Q: A tryptophan sits among the hydrophobic side chains of this site on the ArsR regulatory protein. How does a 74-residue minibinder meet it?

Target: MEEKFLEIVDESGNLNSKLFSLIRIKILWALSELGEDGATARQIKNGLNIGNDGSTYSNLNALVDMGYLRMQKVPFESKENLELYTITPSGLEEWNKIKKWLDMLIGEEK

Starting binder: MTRAEKVIEEFARRKGGLGAPEILAMMVTAVRVATEDGKMTPQEVVAELRKVIPPDDTGAFHFLFVDEYIREQQ

Here is the predicted structure of the unmutated complex.
């Protein structure tokens, strides 16, 4: 076992392990790229190929509850409110920690 | 037993005490050591890992990341 492996494992203690799922990683990545523009649940489901609405909403709600996303209902056209999700500063900070750790794991670092 | 198989066996023994990032790190380590000594292919390592990693959403991310890691090593 390499010393670098032990260092990588020690540093994983700073990460929220609840974020290590395919759906949550994809959501954080996508919303980190979109910044303050954000996205609706439908845009997230379709853009990330998430298989069903329940899983999309369940994971978005979990990320809002953790403080990593914010949801706002905004008026859009006469009969529709959009549920717009944006990444918070806390969410962006956590995403950057995950990215940095994943880069360290594969031996790449910016 | 190869170095990669030893990593995987230790993994299977400890899995209940490891968090998701730790599991990912050990999966990447198994691939890395197999690449170093050439005694298992990365595909063989992944096949062994699929025997011990649950097929849930966390596992899906782990294998997607490992597959990308393998692709970048070629």

A: All structures and binding effects here are predicted by computation; none is measured. From the binder's helix 2, P21 and A25 rest on that tryptophan, target W101, while T29 lies against target F5. From helix 4, D57 hydrogen-bonds to the target's S21 to I23 stretch, and F61 sits among target F20, S21, L22, I25 and L102. Each trial mutates the best design so far, called the parent sequence.

Q: What do A20F and P21M do to the binder?

A: They make it far less likely to bind, by the model. Binder A20 lay on target F20, and P21 nestled among target S12, S17, F20 and W101. The variant has no reliable pose, so crowding by the larger side chains is only an inference.

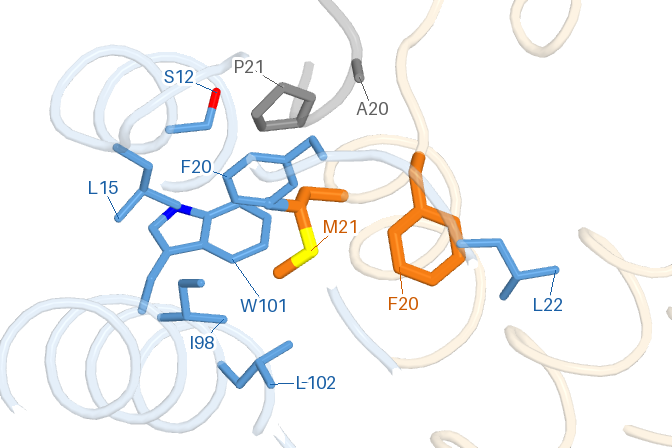
Binder A20F and P21M near target S12, F20 and W101, with old side chains gray, new ones orange and target residues blue. Each close-up shows one of several predicted models, with close polar atoms joined by dashes; some don't hold up in repeat predictions, and the text doesn't count them.

Q: And P21I with T29W?

A: Predicted binding is much less likely. The mutations replace the proline on target W101 and the threonine on target F5. Either might be too bulky, but the model cannot place this binder with confidence.

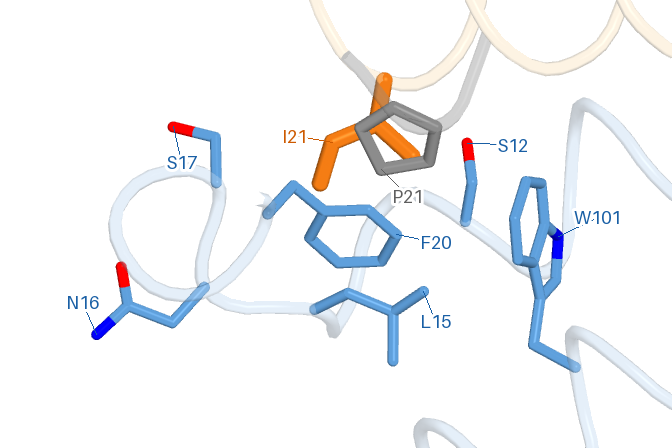
Binder P21I beside target S12, S17, F20 and W101.

Q: How about P21V and L24K?

A: The model rates this pair less likely to bind, with an uncertain pose. Besides losing the proline, it puts a charge where binder L24 touched target L105, plausibly a poor match for a hydrophobic neighbor.

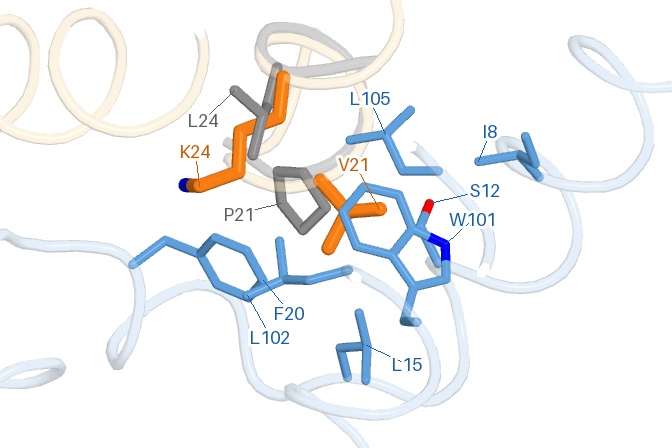
Binder P21V and L24K, overlaid on the parent's pose, near target F20, W101 and L105.

Q: What happens with A25G and F61E?

A: Binding becomes far less likely in the model, and no dependable pose emerges. Glycine removes the methyl group that met target F5 and W101, while glutamate puts a charge in place of the ring beside target L22 and L102. Either could be costly.

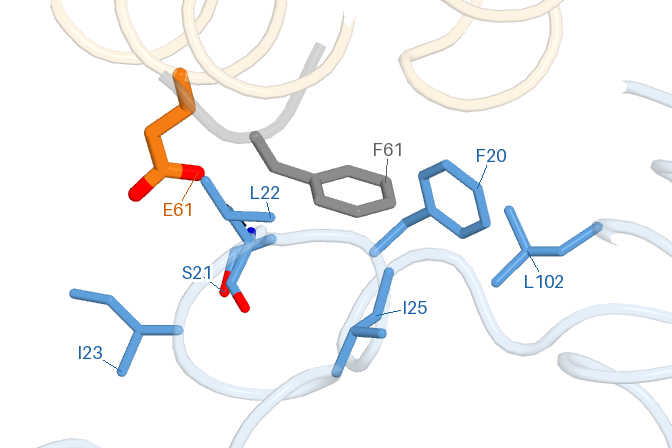
Binder F61E among target F20, L22, I25 and L102.

Q: Suppose the mutations are L24H and A25I?

A: That binder is much less likely to bind, by the model. Histidine is more polar than the leucine that met target L105, and isoleucine may not fit alanine's space by target W101. There is no trustworthy pose to check either idea.

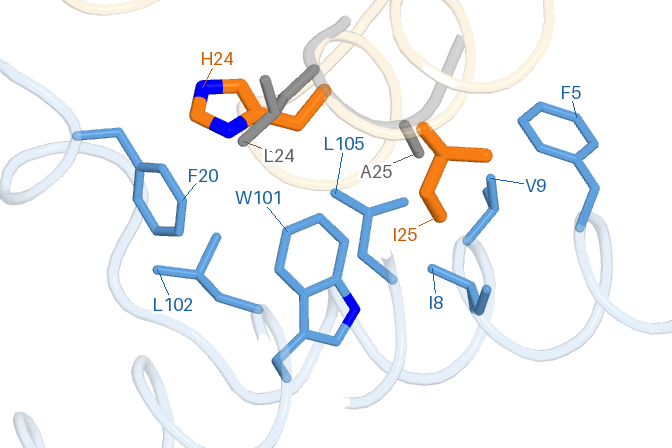
Binder L24H and A25I, overlaid on the parent's pose, near target F5, W101 and L105.

Q: What of E22A with V28P?

A: The predicted chance of binding falls sharply. Binder E22 touched target V9, and V28 touched target L105. The new contacts are uncertain, but a mid-helix proline lacks a backbone hydrogen-bond donor and may distort helix 2.

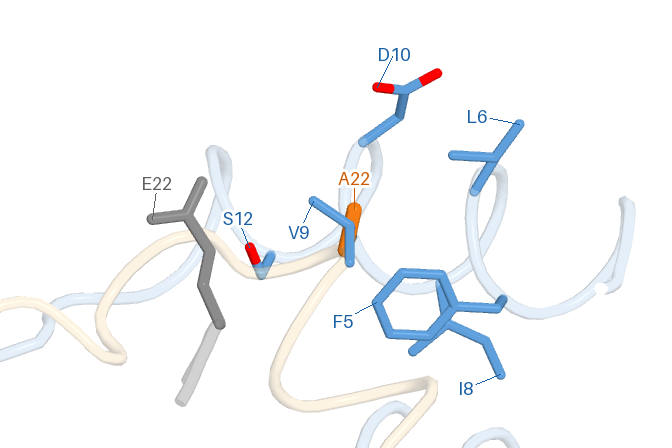
Binder E22A, overlaid on the parent's pose, near target V9 and S12.

Q: How do T29Y and R32H fare?

A: The design is far more likely to bind, by the model, and becomes the parent sequence. Y29 keeps threonine's contact with target F5 and adds a hydrogen bond to target E2. H32 gives up arginine's hydrogen bond to the target L105 backbone and settles against target M1 and F5.

Elsewhere, binder E68 and E72 reach target I106, while binder E22, M26 and A60 lose contacts. The rings may cover the target's N-terminal end better, though neither mutation can take the credit alone.

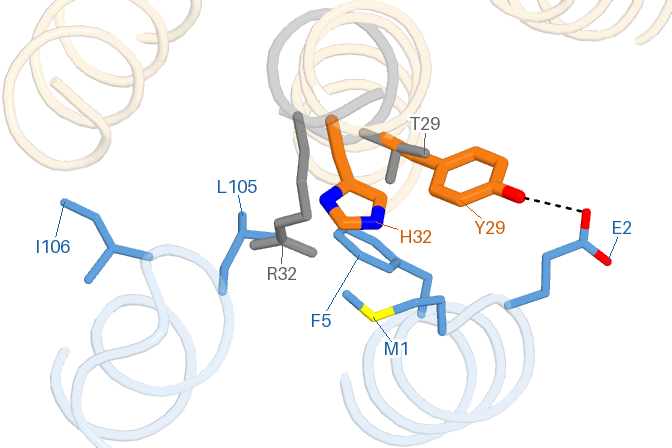
Binder T29Y and R32H with target M1, E2, F5 and L105.

Q: From that parent, what do Y29F and F65L give?

A: A design the model finds far less likely to bind. F29 still meets target F5 but has no hydroxyl for target E2. Binder F65 spanned target L102, L105 and I106, whereas leucine reaches only I106. Binder D57 also loses its backbone-to-backbone bond with target L22, so the cost may be spread across both helices.

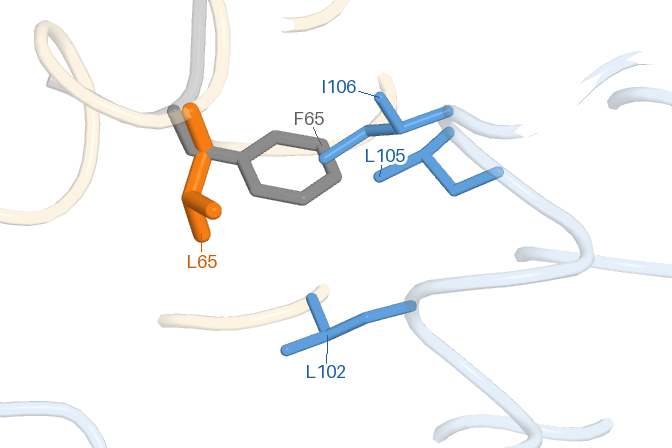
Binder F65L beside target L102, L105 and I106.

Q: And E22W together with H32F?

A: Modelled binding is much less likely. W22 rests on target V9, which glutamate only grazed, and F32 touches target M1 and F5 as histidine did. These contacts don't explain the drop.

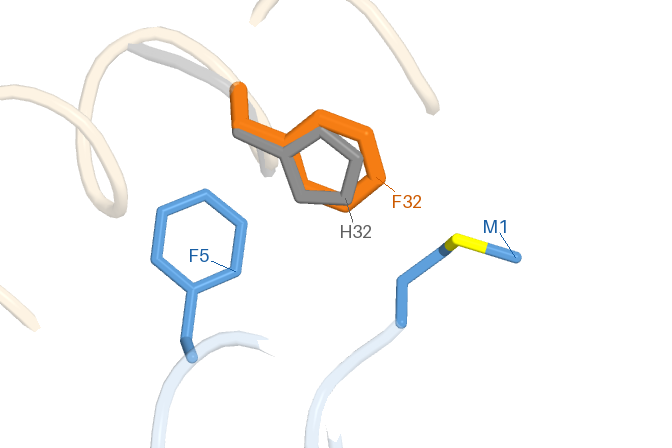
Binder H32F with target M1 and F5.

Q: What about F61D and Y69V?

A: They leave the design far less likely to bind, by the model, with no settled pose. Aspartate, like glutamate earlier, probably suits the hydrophobic surroundings of binder F61 poorly. Valine may also fall short of target I106, which Y69 touched.

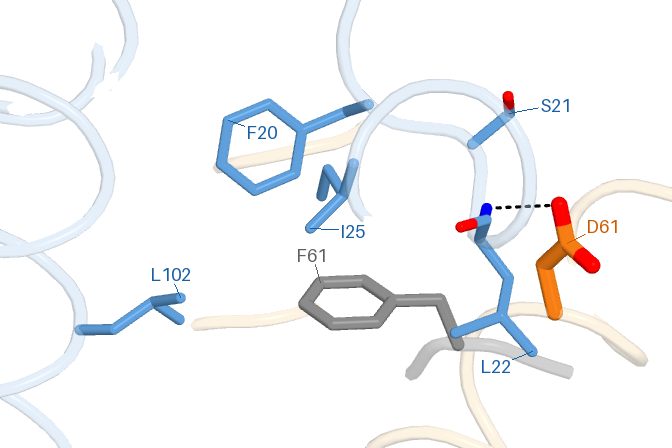
Binder F61D among target F20, L22, I25 and L102.

Q: What follows from A20P and F65Q?

A: The predicted likelihood of binding is about the same, so the parent sequence stays. P20 keeps alanine's contact with target F20 and adds target S17. Q65 holds target L102 and I106 but not L105. An aromatic ring seems dispensable at binder position 65, unless the proline is offsetting a loss.

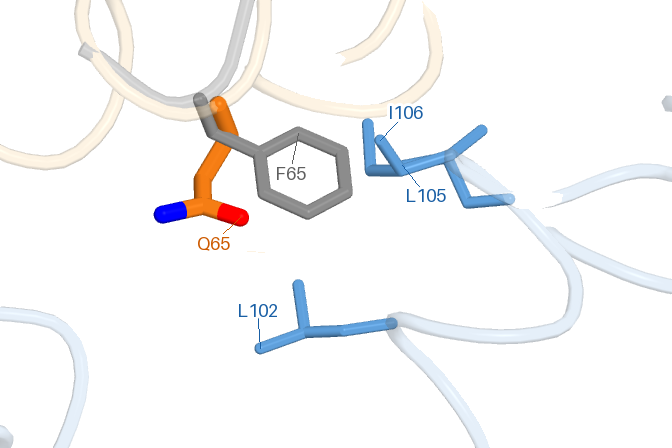
Binder F65Q beside target L102, L105 and I106.

Q: And A20K and F65L, at those same positions?

A: This version is less likely to bind, by the model. K20 still touches target F20, but L65 again keeps only target I106. As in the earlier F65L trial, binder F61 loses target L102 and binder D57 loses its backbone-to-backbone bond. The repetition suggests that leucine unsettles helix 4, although it never appears alone.

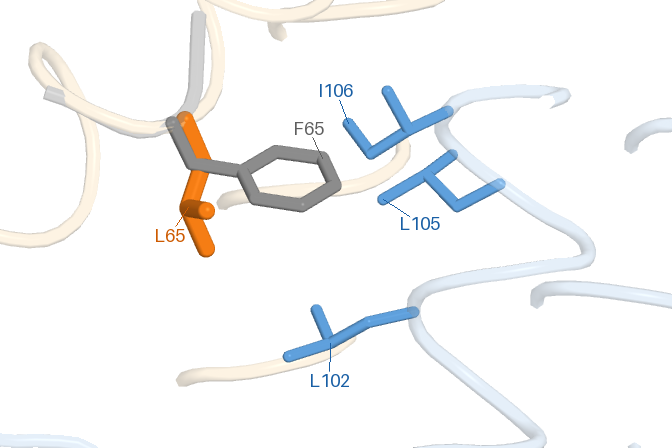
Binder F65L with target L102, L105 and I106.

Q: How does Y29L with H32K turn out?

A: The model makes binding far less likely. L29 stays on target F5 but loses target E2. K32 leaves target M1 and F5 for a hydrogen bond to the target L105 backbone and a salt bridge with target E109. Those polar links apparently cannot repay the lost packing, which extends to binder F61, F65 and E68.

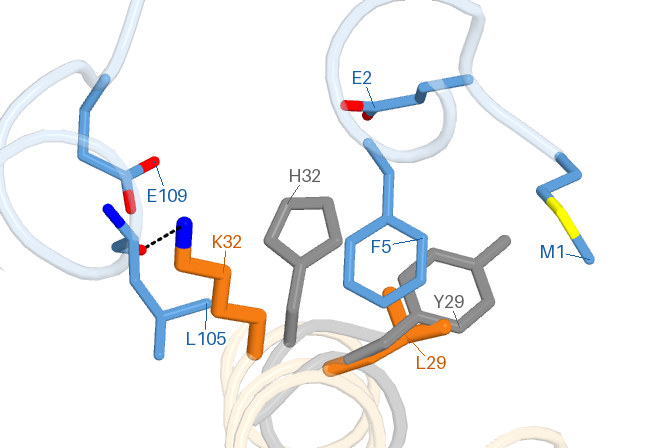
Binder Y29L and H32K with target E2, F5, L105 and E109.

Q: What do F65M and E72R do?

A: They make the design more likely to bind, by the model, and both enter the parent sequence. Binder E72 touched target I106 but sat near the like charge of target E108. R72 lies along target I106 through E109 and hydrogen-bonds to the G107 backbone.

M65 keeps only target L102 of phenylalanine's partners, while binder L24 gains target W101 and binder M26 gains target M1. A positive charge beside the acidic tail is a plausible cause, but its effect is not separated from the methionine's.

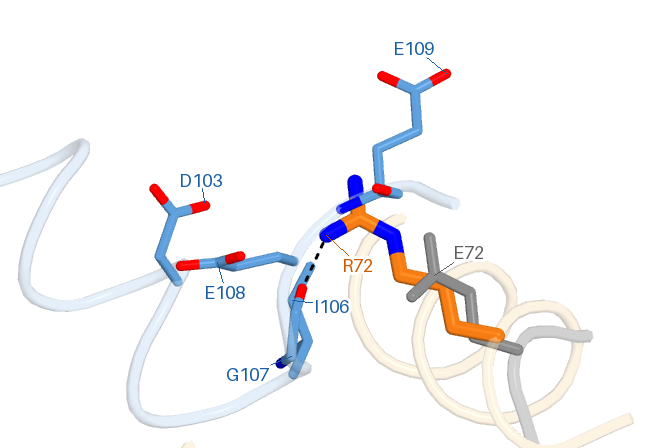
Binder E72R alongside target I106, G107, E108 and E109.

Q: With those in place, what about L64P and E68K?

A: Binding is predicted to be less likely. Proline loses leucine's hold on target L22, and lysine only brushes target I106, where glutamate rested. Binder D57 also loses hydrogen bonds to target S21 and L22, perhaps because proline distorts helix 4.

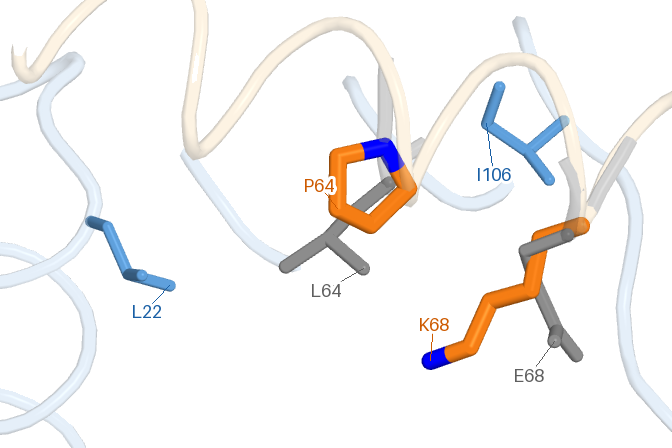
Binder L64P and E68K with target L22 and I106.

Q: And Y29L paired with A60E?

A: By the model, that pair is less likely to bind. In this parent Y29 lies on target M1 and F5, and leucine does likewise. E60 meets target L22, which alanine hardly reached, and binder M26 slips off target M1. The contacts offer no clear cause.

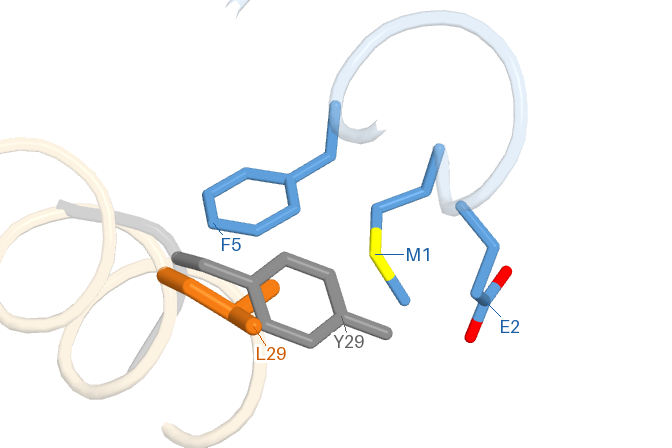
Binder Y29L near target M1, E2 and F5.

Q: What comes of E22W and L24F?

A: A much lower predicted likelihood of binding. W22 again gains target V9, and F24 adds target L102 to leucine's contacts with target W101 and L105. The added contacts don't account for the result. Both E22W variants fare badly, though each carries another mutation.

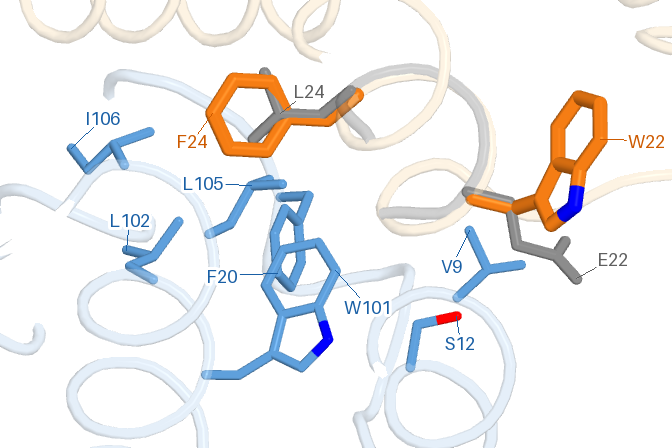
Binder E22W and L24F with target V9, W101, L102 and L105.

Q: How about M26V and V28W?

A: The model judges this binder far less likely to bind. Binder V28 touched target F5 and L105; tryptophan also reaches target M1, K4 and I8 and hydrogen-bonds to the L105 backbone. However, binder positions 26 and 29 lose target M1, A25 leaves target W101, and H32 loses the hydrogen bond it makes to target E2 in this parent. The large ring may be displacing its neighbors.

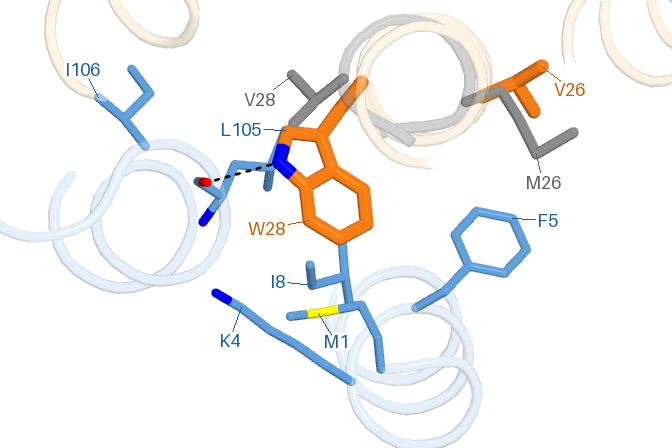
Binder M26V and V28W with target M1, K4, F5, I8 and L105.

Q: Which design comes out best overall?

A: The one carrying T29Y, R32H, F65M and E72R. By the model it is far more likely to bind than the starting binder, and its interface is predicted with confidence.

Final binder: MTRAEKVIEEFARRKGGLGAPEILAMMVYAVHVATEDGKMTPQEVVAELRKVIPPDDTGAFHFLMVDEYIRRQQ

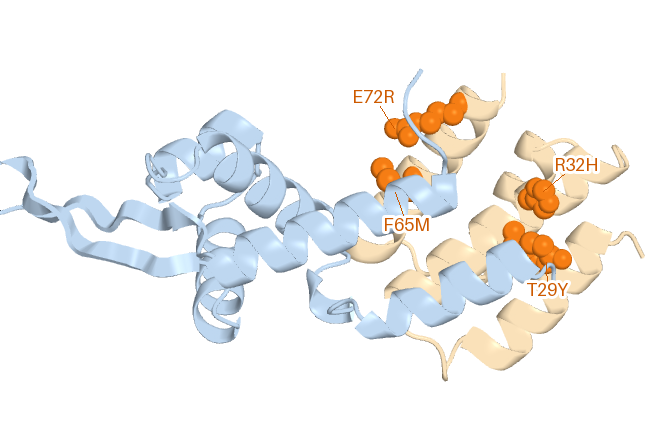
The final complex, with the target pale blue, the binder pale orange and the side chains that differ from the start as orange spheres.

Q: So what does this target want from a binder?

A: On binder helix 2, the predictions favor compact P21 and A25 against target W101, moderate aliphatic side chains at 24 and 28 against target L105, and tyrosine at 29 with histidine at 32 over target M1, E2 and F5.

On helix 4, they favor D57 hydrogen-bonding to target S21 through I23, a hydrophobic ring at 61, and leucine at 64 beside target L22. Methionine at 65, on target L102, does well together with arginine at 72 along the target's acidic tail.

Since the mutations come in pairs, the cautions are inferences. The predictions argue against acidic residues at binder position 61, proline at 28 or 64, leucine at 29 or 65, and extra bulk at 21, 22, 24, 25 or 28, even where a larger side chain touches more of the target.